Engineer: The target is a cupin domain-containing protein from Halobacteria: MSPSVVSLDDLDGDPHAAVFPGEEPKTVRLTLDAGESVPAHQHPGRTVVCHVLSGEVEMALGDDEVTVGAGEVARFDGGQDISPTAVEPSVALLVLAERPE

The starting design is a 74-residue minibinder: MTFLELVKEFIEKYKDEYEMEIVGGNLNSDYLKKLSEEEKKKILKKEARLLLRDIKKDGVYEIGDIFLLSRKRR

Analyst: All structures and binding outcomes here are computed predictions, with no experiment behind them.

Engineer: Round 1 is L35A+E47P+R53Y+Y61W. In the binder, loop residue Leu35 grazes target Pro21 and Gly22, and Tyr61 on strand 2 rests against target Gln42 and Pro44. On helix 2, Glu47 forms salt bridges with target Lys26 and Arg46, while Arg53 pairs with target Glu101 and hydrogen-bonds to the Arg99 backbone. Is my colleague right that this variant binds more poorly than the start?

Analyst: Yes, predicted binding is far poorer, and no reliable bound arrangement emerges. Proline removes a charge and may distort the helix, though any of the edits could contribute.

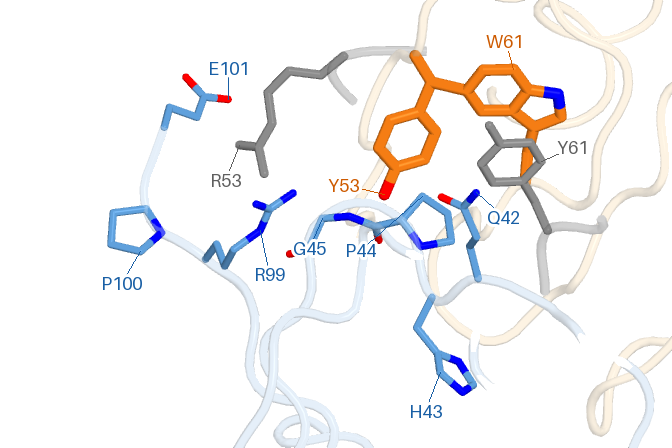
R53Y and Y61W are overlaid on the earlier pose near target Gln42, Pro44, Arg99 and Glu101, with old side chains gray, new ones orange and target residues blue. Here and below, any dashes link polar atoms that lie close in one sampled model; the text goes by what most predictions agree on, which may be fewer bonds.

Engineer: Round 2 applies L32Y+E62I to the start. Binder loop residue Leu32 has no lasting target contact. Glu62, on strand 2, forms a salt bridge with target Lys26, pairs backbones with Gln42, and both touches and hydrogen-bonds to His43. Does this reduce binding?

Analyst: Yes, it sharply reduces predicted binding, and the binder cannot be placed with confidence. Isoleucine cannot make glutamate's polar side-chain contacts, which is the likelier cause, although L32Y is not excluded.

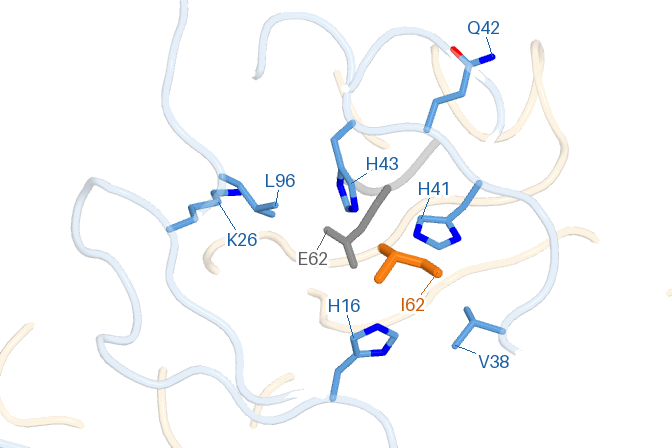
E62I is shown with target Lys26, Gln42 and His43.

Engineer: Round 3 is L32H+Y61L, changing the same binder loop position and the tyrosine lying against target Gln42 and Pro44. Is this variant worse at binding than the start?

Analyst: Yes, it is predicted to be much worse, with its contacts unresolved. Leucine may cover the target proline less well than a flat aromatic ring does, but the histidine could also matter.

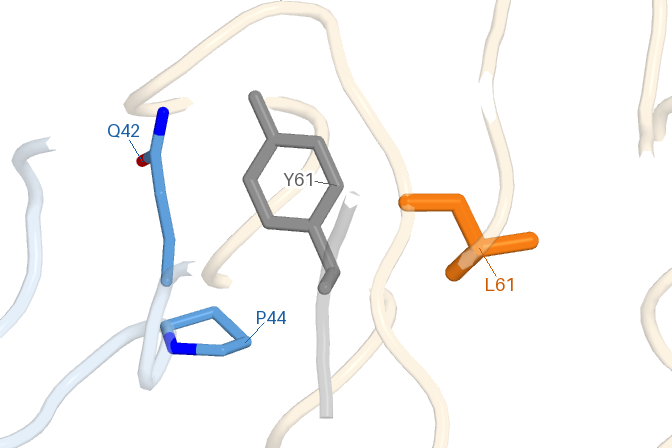
Y61L is overlaid on the earlier pose beside target Gln42 and Pro44.

Engineer: Round 4 is Y31W+L32M+K46E+Y61I. Besides binder Leu32 and Tyr61, it changes loop residue Tyr31, which touches target Ala18, and helix residue Lys46, which bridges to target Glu24 and Glu98. What happens to binding?

Analyst: It probably deteriorates severely, and the modelled placement is unreliable. A glutamate facing those target acids should be repelled, which may add to the cost of losing the binder's Tyr61 ring.

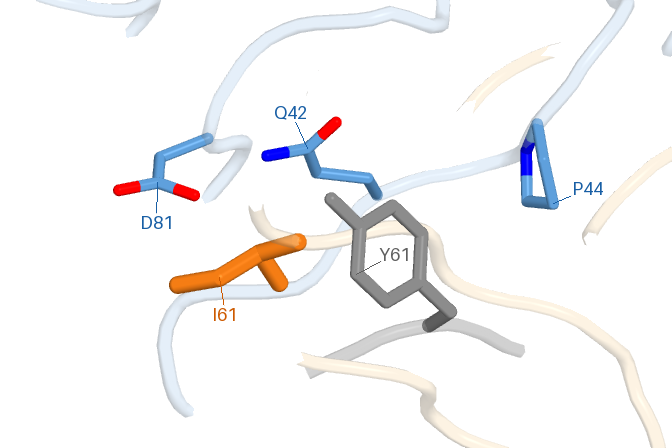
Y61I is superimposed on the earlier pose near target Gln42, Pro44 and Asp81.

Engineer: Round 5 is M20K+R53K+V60I+I63L. Binder strand residues Met20 and Ile63 make no consistent contact. Val60, on strand 2, touches target His41 and pairs backbones with Gln42, while Arg53 reaches target Arg99 and Glu101. Which direction does binding move?

Analyst: Steeply downward in the prediction, leaving no trustworthy pose. Most of these edits are conservative, so exact shape and reach may matter, or M20K may disturb the binder's fold. The contacts cannot settle it.

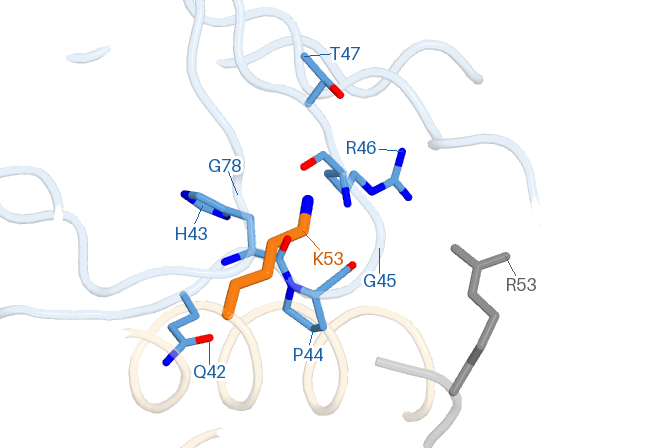
R53K is laid onto the earlier pose with target Pro44, Gly45 and Arg46.

Engineer: Round 6 is K57Y+Y61H. Binder loop residue Lys57 only brushes target Gln42 and Asp81, and Tyr61 covers target Gln42 and Pro44. Should I expect a boost?

Analyst: No, expect a decline, though a milder one than in the earlier rounds. The new contacts are uncertain. Histidine may preserve some of tyrosine's flat packing, but its effect cannot be separated from that of K57Y.

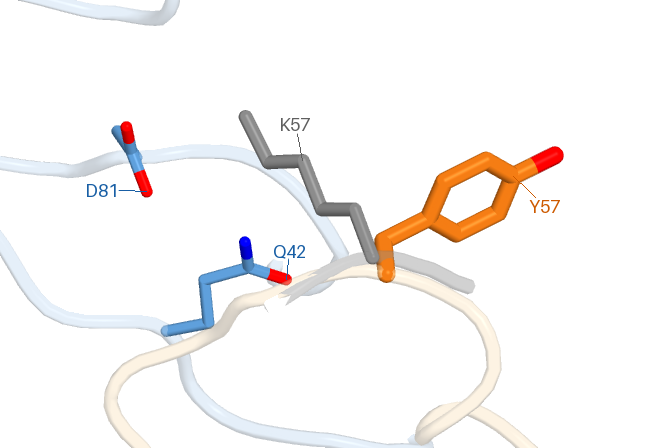
K57Y is overlaid on the earlier pose beside target Gln42 and Asp81.

Engineer: Round 7 is Y31N+E37N+K40L+F67H. Binder Tyr31 touches target Ala18, and Phe67 on strand 3 sits against target Val38 and His41. Glu37 and Lys40, on helix 2, have no stable contact. My colleague thinks this binds more poorly than the start. Is that true?

Analyst: No, it is predicted to bind more strongly, and it becomes the current lead with all four edits. Binder Asn31 still touches target Ala18, and His67 keeps target His41 but loses Val38. Binder Asn37 and Leu40 stay off the interface. Smaller polar residues may suit positions 31 and 67, or the helix edits may act indirectly, but the contacts do not explain the gain.

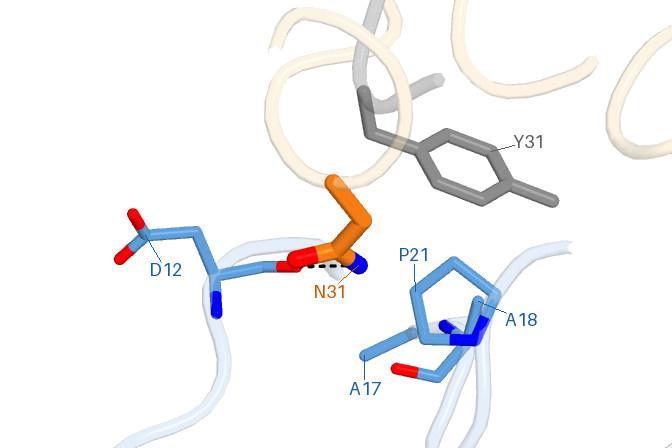
Y31N is shown with target Asp12, Ala17, Ala18 and Pro21.

Engineer: Round 8 adds K46N+S70I to the current lead. Binder Lys46 forms salt bridges with target Glu24 and Glu98, while Ser70 on strand 3 has no regular target partner. Does this reduce binding?

Analyst: No, it increases predicted binding, and both edits join the current lead. Binder Asn46 hydrogen-bonds to target Glu24, and Ile70 makes no lasting contact. Along the helix, binder Leu50 gains packing against target Arg46, and Arg53 regains the starting design's hydrogen bond to the target Arg99 backbone. A shorter, neutral side chain may let the helix settle better, though S70I could share the credit.

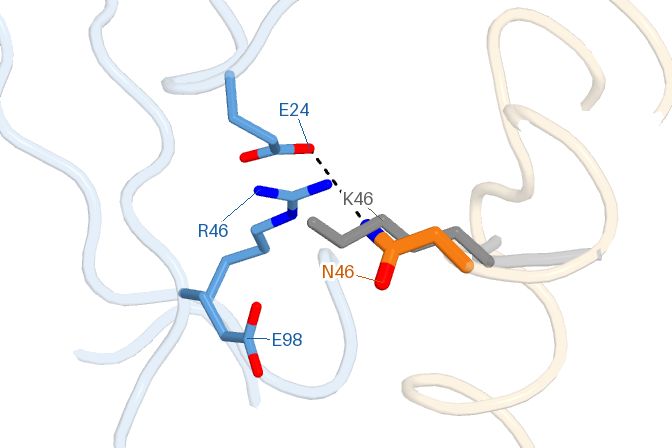
K46N is shown with target Glu24, Arg46 and Glu98.

Engineer: Round 9 is N31D+R49M+D54A+K57M. In the current lead, Asn31 hydrogen-bonds to the backbone of target Asp12 and Ala18. On helix 2, Arg49 pairs with target Glu98, while Asp54 touches target Pro44, hydrogen-bonds to the Gly45 backbone and bridges to Arg99. Binder Lys57 remains marginal. Is this variant worse?

Analyst: Yes, far worse by prediction, with no dependable pose. Methionine and alanine cannot keep those salt bridges, and aspartate lacks asparagine's hydrogen-bond donor, so several losses probably combine.

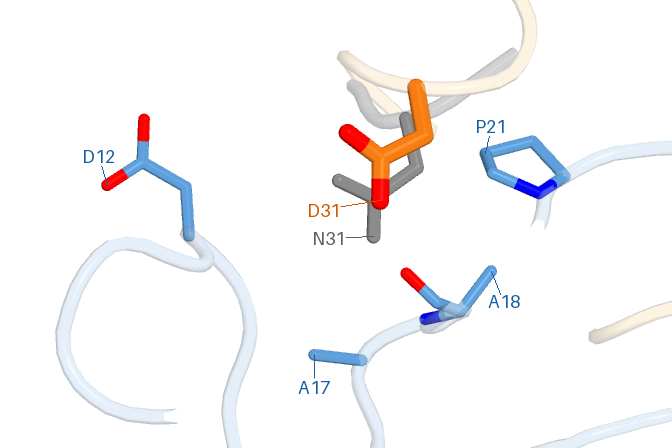
N31D is superimposed on the earlier pose near target Asp12 and Ala18.

Engineer: Round 10 is L35K+D54Q+K57Y+V60T. Binder Leu35 now rests on target Pro21, Asp54 holds target Gly45 and Arg99, Lys57 skims target Gln42 and Asp81, and Val60 meets target His41 and Gln42. What happens to binding?

Analyst: It probably deteriorates greatly, and the new contacts cannot be assigned. Glutamine gives up the charge that attracts target Arg99, while lysine and threonine make packing positions more polar. Each is a plausible cost.

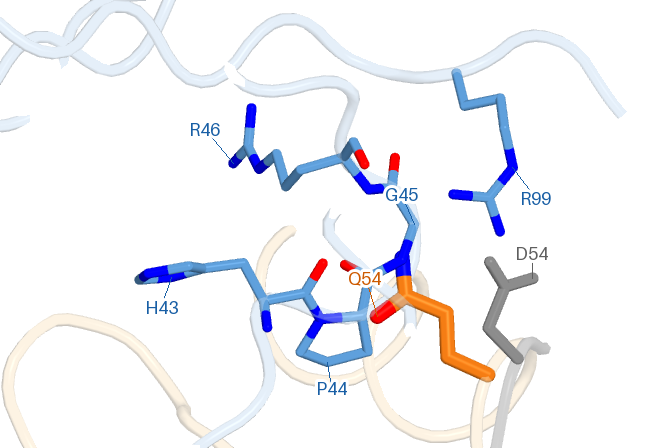
D54Q is laid onto the earlier pose beside target Pro44, Gly45 and Arg99.

Engineer: Round 11 is N31L+R49K+E62D+G64V. Binder Asn31 bonds to target Asp12 and Ala18, Arg49 to target Glu98, and Glu62 to target Lys26, Gln42 and His43. Binder loop residue Gly64 hydrogen-bonds through its backbone to target Lys26. Which way does binding move?

Analyst: Far downward, as computed, without a convincing complex. Aspartate may fall short of glutamate's partners, and valine may resist a backbone shape that glycine allows. Both could loosen the hold on target Lys26, but neither is tested alone.

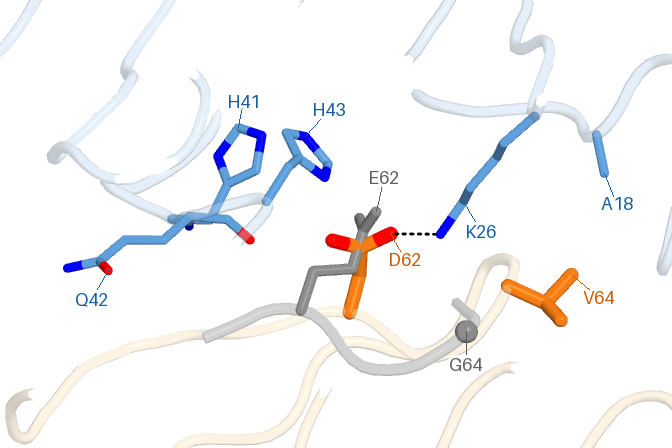
E62D and G64V are shown with target Lys26, Gln42 and His43.

Engineer: Round 12 is I43G+K57A. Binder Ile43, on helix 2, lies against target Gly22, and Lys57 grazes target Gln42 and Asp81. Should I expect stronger binding?

Analyst: No, expect a large decline. Neither new residue keeps a steady contact, although binder Asn31 picks up target Pro21. Glycine removes the packing side chain and tends to weaken helices, so I suspect I43G more than its partner.

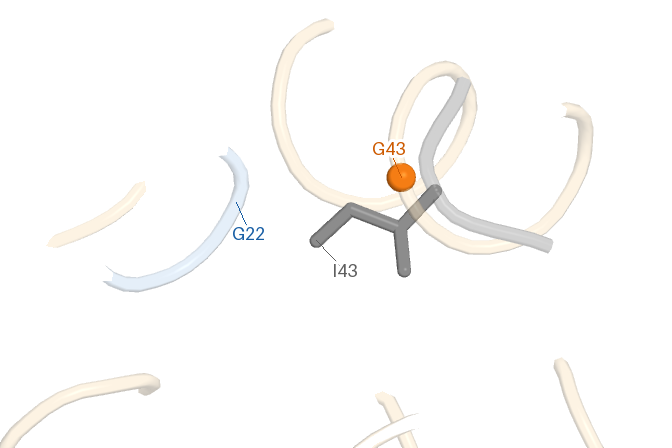
I43G is shown beside target Gly22.

Engineer: Round 13 is L35W+R53H. Binder Leu35 touches target Pro21. Binder Arg53 leans on target Glu101 and bonds to the Arg99 backbone, despite the nearby like charge. Is my colleague right to expect poorer binding than the current lead?

Analyst: Yes, predicted binding is much poorer, and the binder's position is uncertain. Histidine may be too short to reach that backbone, and tryptophan may crowd target Pro21.

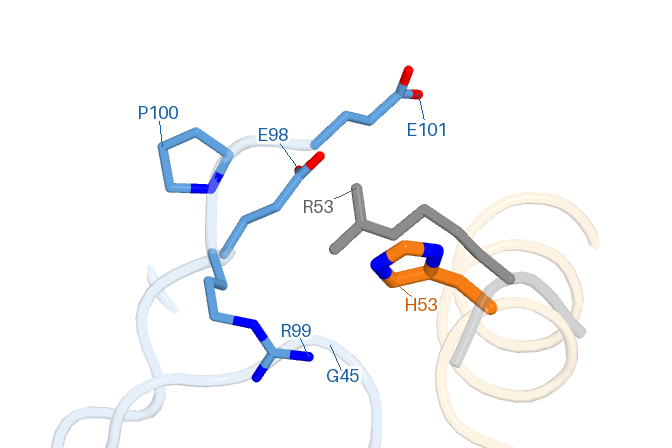
R53H is overlaid on the earlier pose near target Arg99 and Glu101.

Engineer: Round 14 is L35Y+L51W+E62V+H67L. Binder Leu35 meets target Pro21, and Leu51 on helix 2 meets target Pro44. Binder Glu62 engages target Lys26, Gln42 and His43, while His67 touches target His41. Does this reduce binding?

Analyst: Yes, heavily in the prediction, with no reliable placement. As in round 2, a branched hydrophobic residue replaces binder Glu62 and cannot supply its salt bridge. The larger rings replacing the leucines may also fit badly.

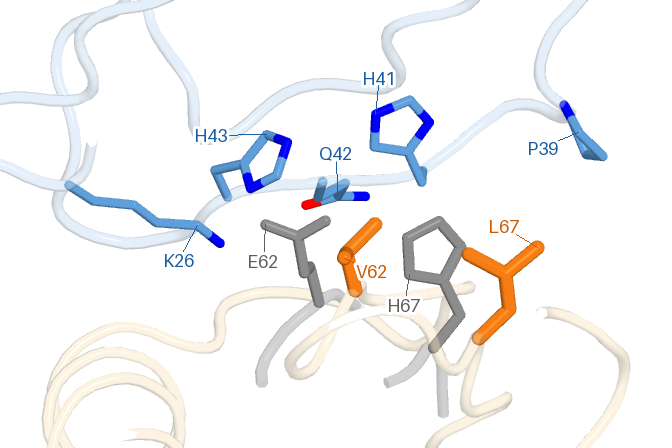
E62V and H67L are shown with target Lys26, His41 and His43.

Engineer: Round 15 is L51E+R53D, both on helix 2. Leu51 contacts target Pro44, and Arg53 contacts target Arg99 and Glu101. Is this worse than the current lead?

Analyst: Yes, it is modelled as far worse, and its contacts are unresolved. Glutamate is probably a poor partner for the proline ring. Aspartate might attract target Arg99, but it is short and could be repelled by target Glu98 and Glu101.

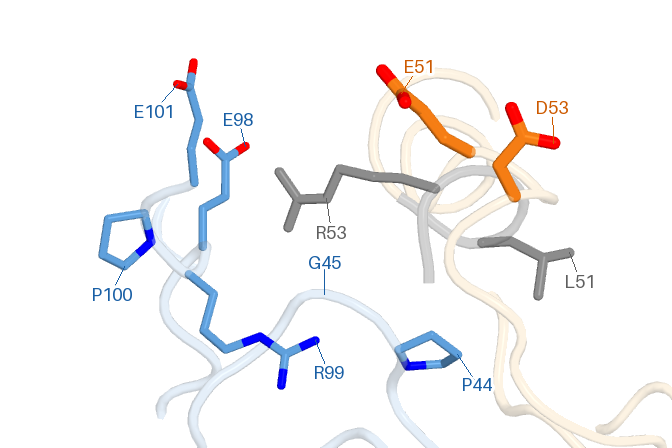
R53D and L51E are shown with target Pro44, Glu98, Arg99 and Glu101.

Engineer: Round 16 is N31F+H67T. Binder Asn31 bonds to the backbone of target Asp12 and Ala18, and His67 lies against target His41. What happens to binding?

Analyst: It probably falls a long way, and no clear bound pose emerges. Phenylalanine has no side-chain hydrogen bonds to offer, and threonine has no ring to set against target His41. Either loss could be responsible.

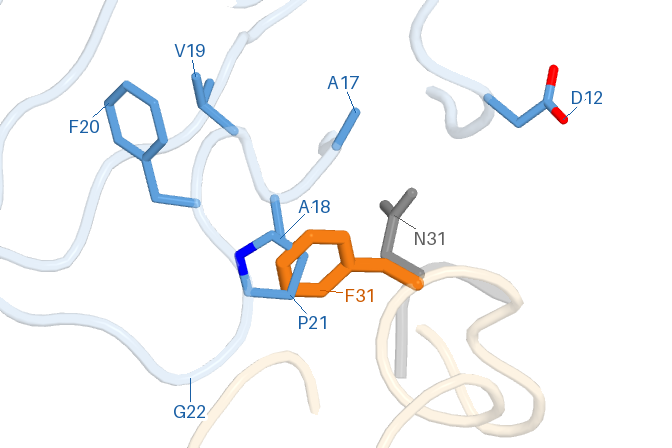
N31F is superimposed on the earlier pose near target Asp12, Ala18 and Pro21.

Engineer: Round 17 is L35W+E47Y+K57R+H67Q. Binder Leu35 and His67 touch target Pro21 and His41 respectively, Glu47 bridges to target Lys26 and Arg46, and Lys57 brushes target Gln42 and Asp81. Which direction does binding move?

Analyst: Sharply downward in the prediction, with no credible arrangement to inspect. K57R preserves its charge, whereas E47Y removes the acid facing a basic patch. That seems a likely cost, perhaps compounded by the bulky tryptophan.

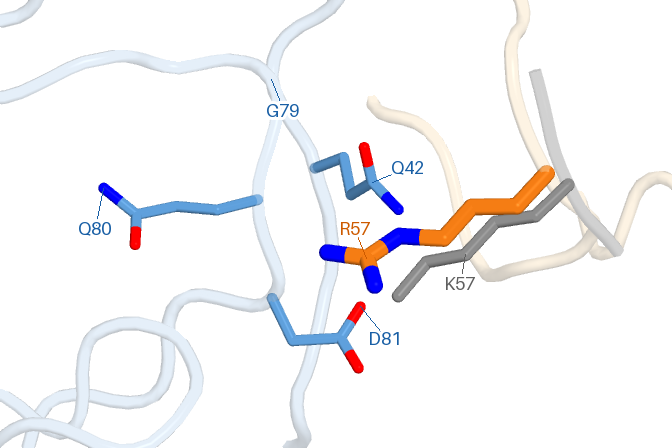
K57R is laid onto the earlier pose beside target Gln42 and Asp81.

Engineer: Round 18 is L51M+R53D+K57N+Y61I. Binder Leu51 and Tyr61 share target Pro44, Arg53 reaches target Arg99 and Glu101, and Lys57 sits at the fringe. Should I expect a boost?

Analyst: No, expect a steep decline, with the pose in doubt. R53D and Y61I each appear in an earlier variant with much weaker predicted binding, which casts suspicion on both without isolating either.

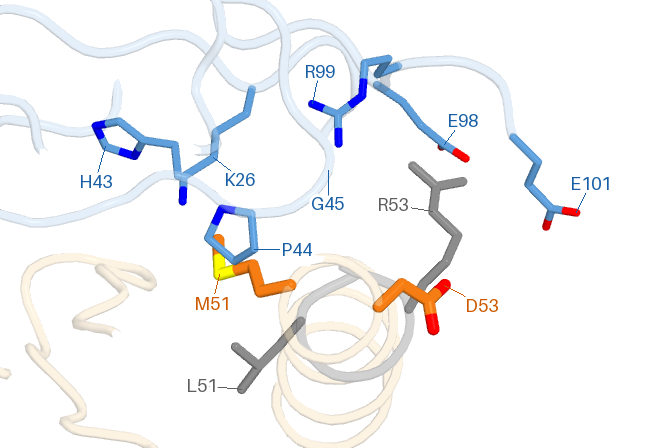
R53D and L51M are overlaid on the earlier pose near target Pro44, Arg99 and Glu101.

Engineer: Round 19 is L51F+Y61W. Binder Leu51 touches target Pro44, and Tyr61 touches target Gln42 and Pro44. My colleague thinks this binds more poorly than the current lead. What is your opinion?

Analyst: The prediction agrees, by a wide margin. Binder Phe51 and Trp61 keep the same target partners, so the contacts alone do not explain the drop. Larger rings may fit less comfortably around the same proline.

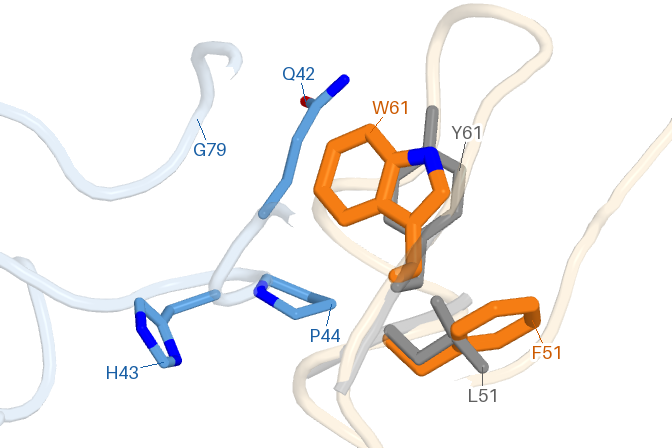
Y61W and L51F are shown with target Gln42, His43 and Pro44.

Engineer: Which design is best overall?

Analyst: The round 8 design, carrying Y31N+E37N+K40L+K46N+F67H+S70I. It has a confidently modelled interface and is predicted to bind far better than the start. Its sequence is: MTFLELVKEFIEKYKDEYEMEIVGGNLNSDNLKKLSNEELKKILKNEARLLLRDIKKDGVYEIGDIHLLIRKRR

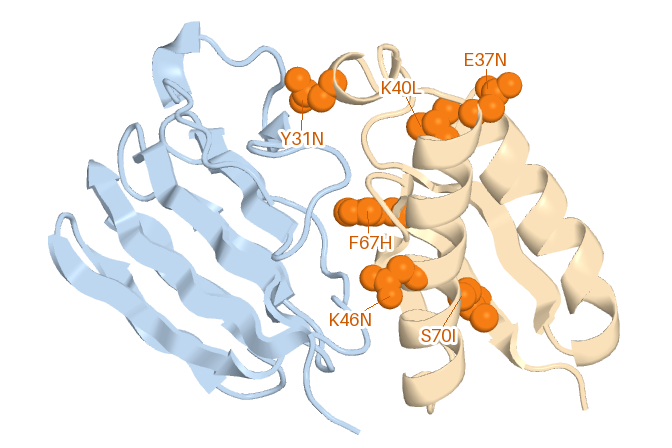
The whole final complex shows the target in pale blue and the binder in pale orange, with side chains that differ from the start as orange spheres.

Engineer: What does this target want from a binder?

Analyst: Every round combines edits, so preferences at single positions are inferences. The predictions favor a helix and a strand gripping the target loop from His41 to Gly45. On the strand, binder Val60 and Glu62 pair backbones with target Gln42, and the full-length acid at 62 reaches target Lys26 and His43. Binder Gly64 also holds target Lys26, while Tyr61 and the helix's Leu51 cover target Pro44.

Along the helix, they favor acids at binder 47 and 54, facing target Lys26, Arg46 and Arg99, and arginines at 49 and 53, facing target Glu98 and the Arg99 backbone. Binder Ile43 and Leu50, with Leu35 in the loop, supply aliphatic packing. Modest polar side chains appear to suit the surrounding sites: binder Asn31 at the target Asp12 and Ala18 backbone, Asn46 at target Glu24, and His67 at target His41.

The predictions disfavor removing or shortening the binder's interface acids, putting acids at 31, 46, 51 or 53, introducing proline or glycine into the helix, and adding bulk against target Pro21 or Pro44.